Designing a minibinder against an enterococcal Uup C-terminal domain-containing protein

The target was an ABC transporter Uup C-terminal domain-containing protein from an unclassified Enterococcus, and the sequence used may represent just one domain. Its binding site was mostly helical, a strip of hydrophobic side chains bordered by polar and charged ones.

Target sequence: MTNHTDDLDNIVANIQQLGQLRDRLQRLEETDYMIAYHKGYSNSGATLDEVQAEMAALAEEIAVLESQIEDTAW

Starting 74-residue minibinder: SEERRRLRQELKLLEAEAADLAKYYRIIFEKLAATPPGRNEKLIEFYRRLLEKISERAAEVAAEIEEIIKKLNQ

All structures here were computed, and every effect on binding came from a calculated assessment of the interface, not a measurement.

At the start, binder helix 1 laid L13 against target Q20 and D23, and L21 and Y24 against target I15. Helix 2 gathered F46, R49, L50 and K53 around target L8. Each round made replacements in the best design so far, called the parent.

In round 1, R49M+L50M was predicted to leave binding about the same. Both methionines kept the helix 2 contact with target L8. M50 retained leucine's other partners, I11 and A73, and added T72, while binder F46 lost A73. The patch apparently tolerated flexible hydrophobic side chains, but the pair was not kept.

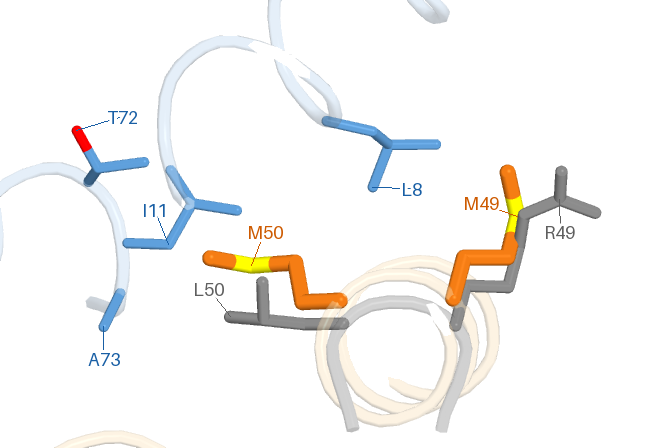
R49M+L50M near target L8, I11, T72 and A73, with old side chains gray, new ones orange and target residues blue. In every panel, a dashed line is a polar contact in that particular model; the text goes by what most predictions agree on, which may be fewer bonds.

Round 2 tried D20T, which was predicted to be harmless but no improvement. The helix 1 aspartate had touched target L18 and formed a salt bridge with R22. Threonine hydrogen-bonded to R22 instead and rested against I15 and L18, while binder Q9 picked up target R27. The charge seemed dispensable, and the parent stayed.

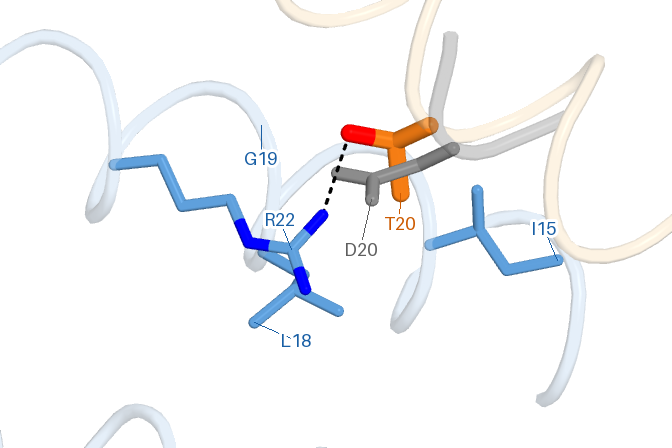
D20T beside target I15, L18, G19 and R22.

L13E, in round 3, was predicted to weaken binding and was dropped. Leucine had lain against target Q20 and D23, whereas the variant could not be placed reliably. A carboxylate there may have been repelled by D23, besides offering less nonpolar surface.

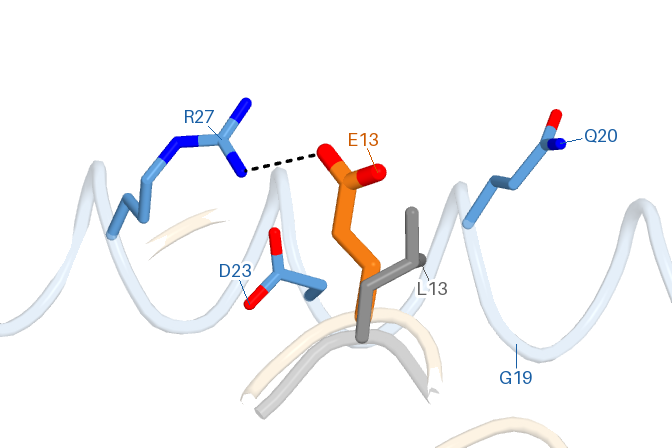
L13E with target G19, Q20, D23 and R27.

Round 4 brought D20L+K31R, predicted to strengthen binding. L20 kept contact with target L18 and R22 without the salt bridge, and binder K23 lost its own bridge to target E66. Further along helix 1, R31 met target W74, where lysine had found no steady partner. Nonpolar packing at position 20 or arginine's broad contact with an aromatic ring could have outweighed the lost charge pairs, but neither replacement was tested alone. This became the parent.

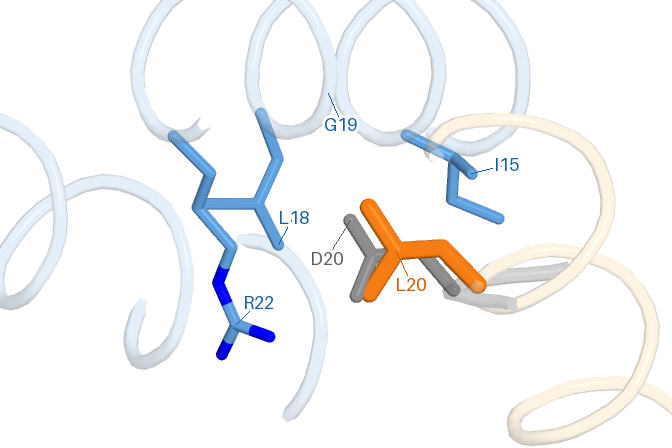
D20L among target I15, L18, G19 and R22.

With L20F+I27V+K53Q, the round 5 variant was much less likely to bind, by the model. In the parent, L20 touched target L18 and R22, I27 touched W74, and K53 lay against L8 while pairing with D9. No dependable binding arrangement emerged, so the added bulk, shortened reach and lost charge all remained suspects. The set was discarded.

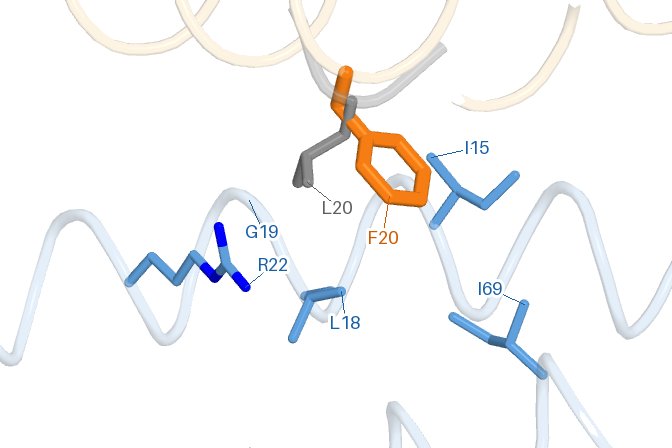
L20F overlaid on the parent's pose, with target I15, L18, R22 and I69.

Q9E+R31G+Y47V was predicted to diminish binding in round 6 and was not kept. The binder sat differently, with position 9 no longer on target R27 and position 31 off W74. Y47 had only grazed target A73 and W74, and V47 grazed I15 instead. Glycine removed a contacting side chain and may also have loosened helix 1.

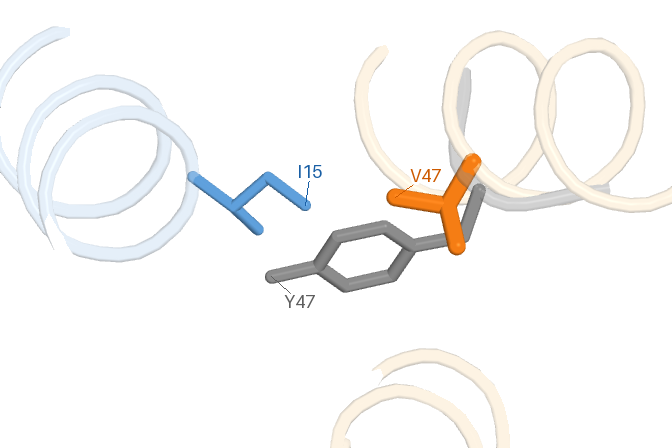
Y47V near target I15, with the parent superimposed on the variant's pose.

Round 7, L13F+Y24Q+I28V, was predicted to be very harmful. Parent Y24 had spanned target I15, L18, I69 and W74, with I28 also on W74 and L13 on Q20 and D23. The variant docked differently, leaving all three positions without steady contacts. Losing the central aromatic ring was a plausible but unproven cause, and the parent stood.

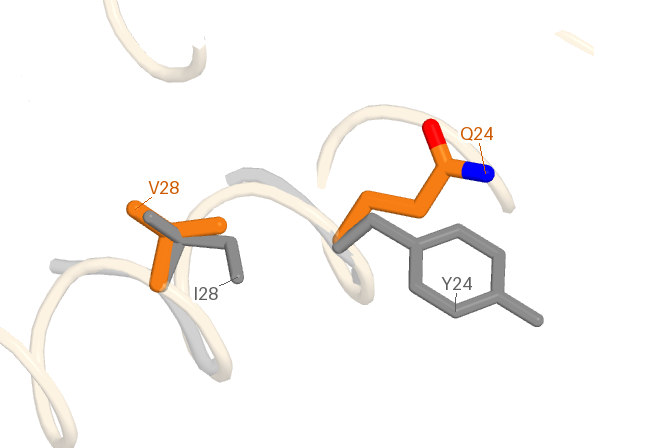
Y24Q+I28V with the parent superimposed on the variant's pose and no target residue near enough to draw.

The round 8 variant, E17Y+L21I, was predicted to bind more weakly and was set aside. E17 had touched target Q16, and L21 had touched I15. In an altered arrangement, Y17 hydrogen-bonded to the backbone of target W74, while I21 had no lasting partner. Either the large ring or isoleucine's branching near the backbone might have spoiled the earlier fit.

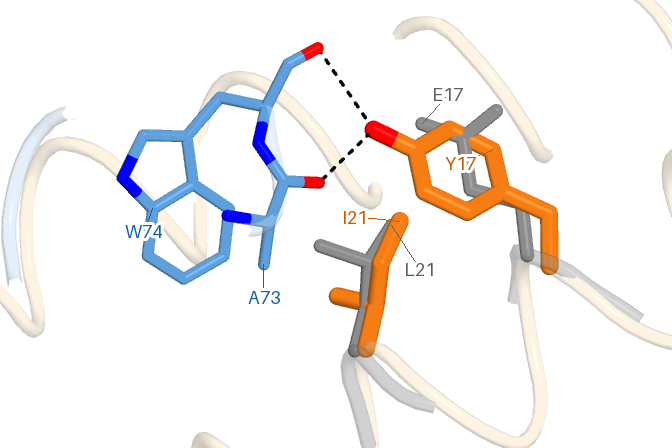
E17Y+L21I near target A73 and W74, with the parent superimposed on the variant's pose.

In round 9, L13A+Y24F+R31K was predicted to weaken binding greatly, and the parent remained. The model could not settle on a complex. The replacements trimmed the side chain facing target Q20 and D23, removed the hydroxyl from the ring among I15, L18 and I69, and took arginine away from W74. Keeping an aromatic ring at position 24 was not enough in this combination.

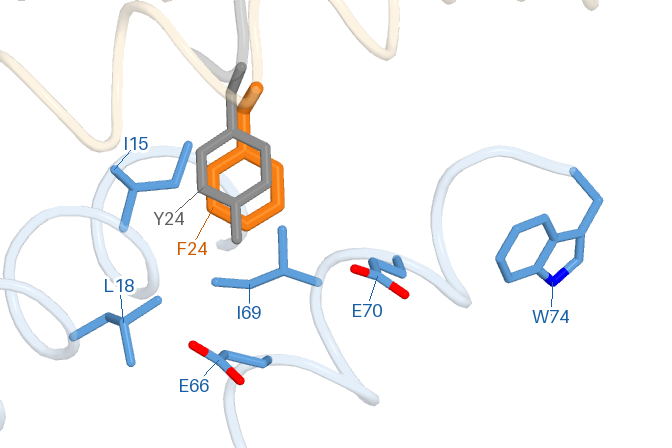
Y24F with target I15, L18, E66, I69, E70 and W74.

Round 10's Q9Y+K12L+E17Y made binding less likely, by the model, and was dropped. Y9 kept target R27 and added a hydrogen bond to D23. Y17 kept target Q16, reached I15 and hydrogen-bonded to the V12 backbone. Position 12 lost its faint contact with target Q26 and E30, and binder L13 lost target Q20. These contacts did not clearly explain the decline.

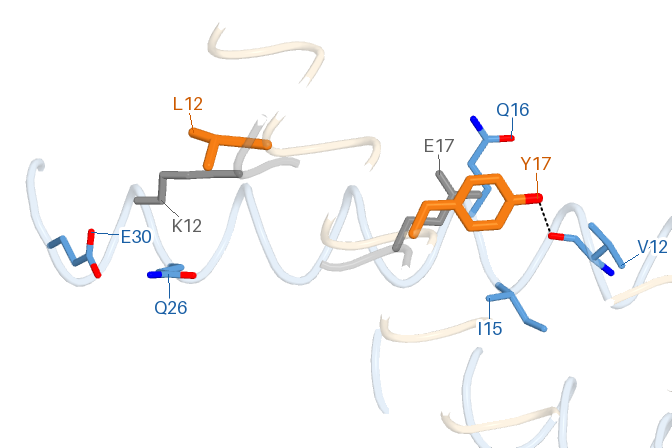
K12L+E17Y with target V12, I15, Q16, Q26 and E30.

F46H+L50Y, in round 11, was predicted to diminish binding sharply and was rejected. Both parent residues had touched target L8 and A73, with L50 also on I11, but the variant had no trustworthy placement. This nonpolar patch probably suited the more polar rings poorly, and tyrosine may also have been too large.

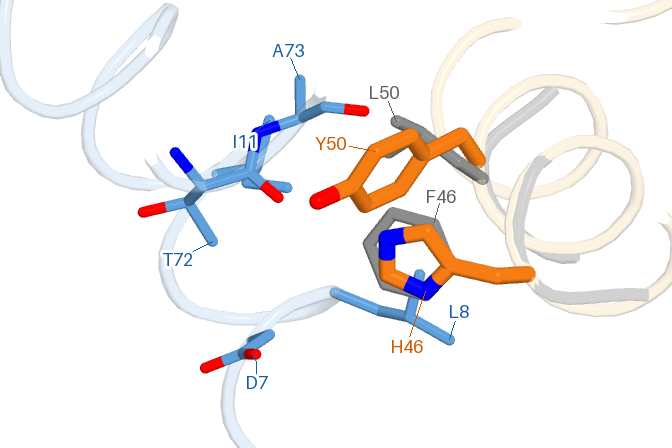
F46H+L50Y overlaid on the parent's pose, with target D7, L8, I11, T72 and A73.

For K53R in round 12, the predicted effect was neutral. Arginine preserved the salt bridge to target D9 and exchanged contact with L8 for V12. Either long, positive side chain appeared to serve, and lysine stayed.

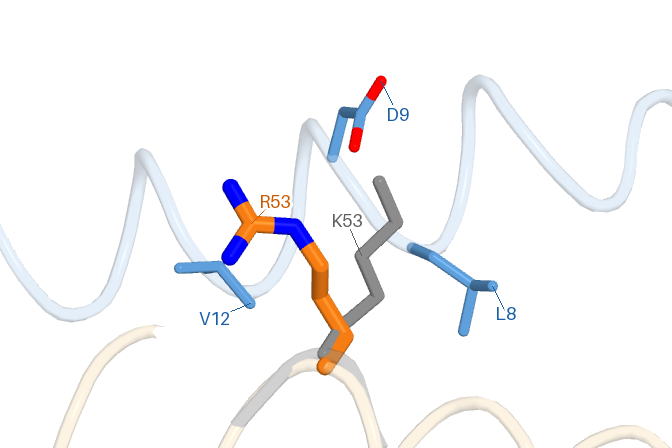
K53R beside target L8, D9 and V12.

Round 13 tested I27L+R31I, which was predicted to be harmful. Both positions still touched target W74, but binder F46 and L50 lost target A73. Reshaping the surface against W74 may have nudged the target's tail away from helix 2. Neither replacement was carried forward.

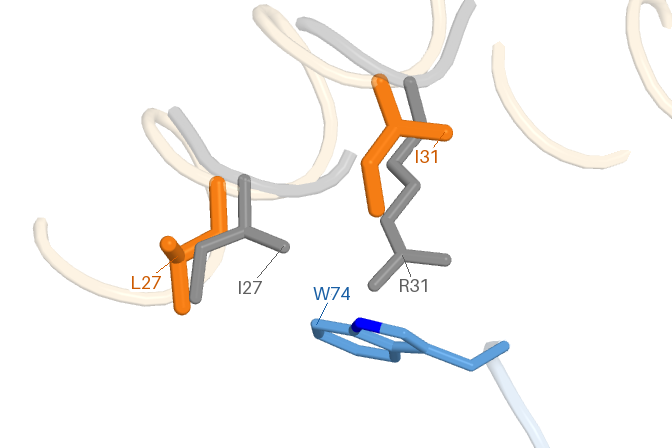
I27L+R31I around target W74.

I28F was predicted to boost binding in round 14 and gave the next parent. Isoleucine had touched target W74, whereas phenylalanine reached I69 and T72. Binder Y24 gained target E70, R31 hydrogen-bonded to the E70 backbone, and F46 gained T72. Meanwhile, binder Y24 and I27 left W74, and L50 left A73. The larger ring seemed to reseat the binder against the target's C-terminal end, and as the only replacement it earned the credit.

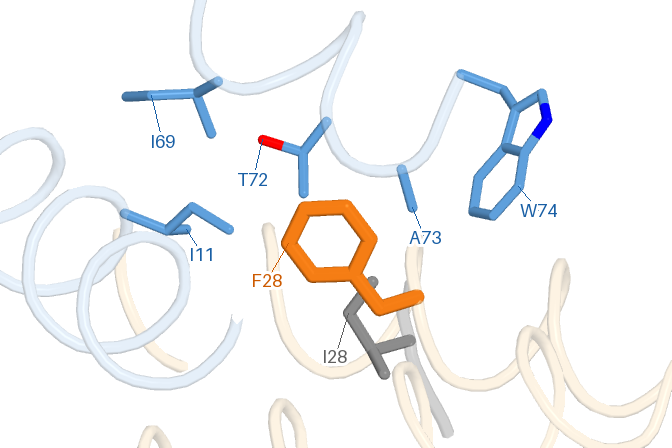
I28F with target I11, I69, T72, A73 and W74.

The round 15 variant, L13V+R49Q+R57K, was predicted to bind more tightly and became the parent. V13 kept target Q20 and D23, and K57 added Q16 to arginine's contact with V12. Q49 only brushed target H4 and L8, giving up a hydrogen bond to T5. Binder A16 now met target G19, and E17 hydrogen-bonded to Q16 and Q20, although F28 lost I69 and Y47 lost A73. The smaller valine may have let helix 1 settle closer, but its share could not be separated.

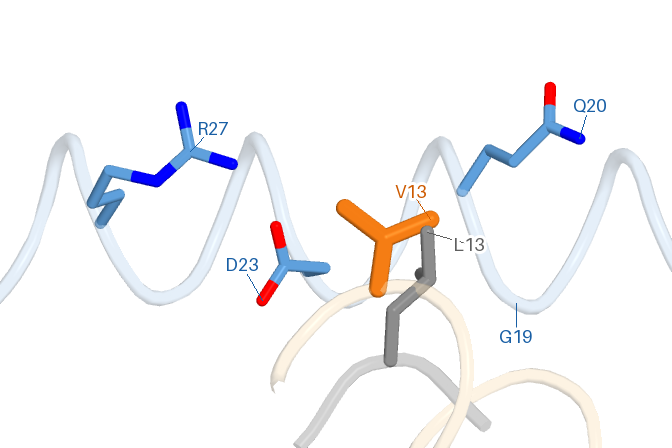
L13V beside target G19, Q20, D23 and R27.

In round 16, Y24K+L50K was predicted to weaken binding severely and was discarded. Y24 had covered target I15, L18 and I69 and hydrogen-bonded to E70, while L50 covered L8 and I11. No convincing complex was found, probably because burying lysine charges against these hydrophobic surfaces was costly.

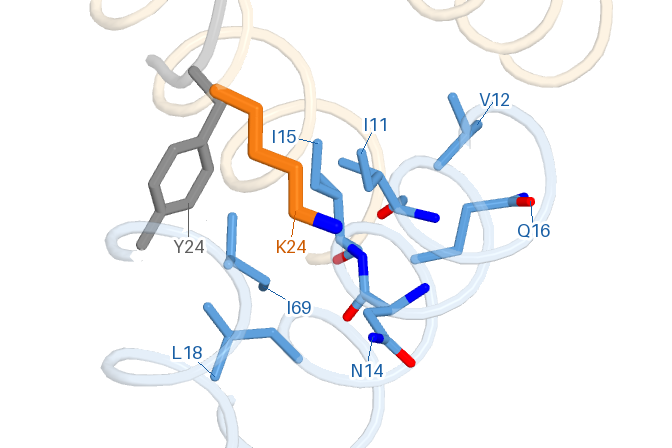
Y24K overlaid on the parent's pose, with target residues including I11, I15, L18 and I69.

The best design came from round 15 and carried L13V+D20L+I28F+K31R+R49Q+R57K. Its interface was modelled with confidence, and it was predicted to bind far more tightly than the starting design.

Final sequence: SEERRRLRQELKVLEAEAALLAKYYRIFFERLAATPPGRNEKLIEFYRQLLEKISEKAAEVAAEIEEIIKKLNQ

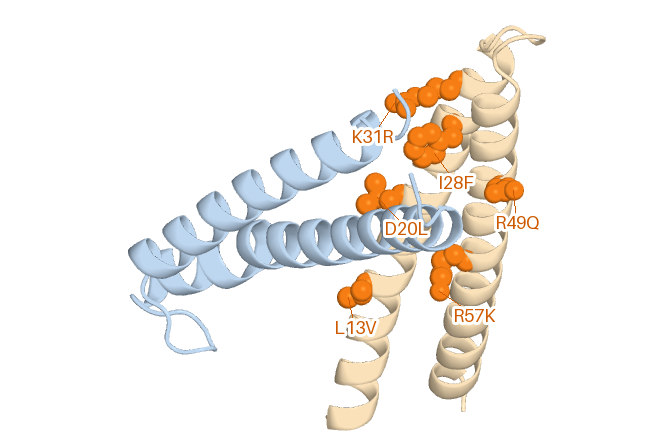
The final complex, with the target pale blue, the binder pale orange and side chains that differ from the start as orange spheres.

Overall, the predictions favored a hydrophobic center, with binder L20, L21, Y24 and I54 covering target I15 and L18, and F46 and L50 covering the patch around L8. At the target's C-terminal end, they favored aromatic F28 against T72, alongside R31 touching W74 and hydrogen-bonding to the E70 and T72 backbones. The edges suited a modest aliphatic side chain at binder position 13, E17 hydrogen-bonding to target Q16 and Q20, and lysine or arginine at position 53 opposite target D9. The model disfavored glutamate at position 13. On the less direct evidence of combined replacements, it also argued against glutamine or lysine at 24, more polar side chains at 46 and 50, tyrosine at 17, and giving up arginine at 31.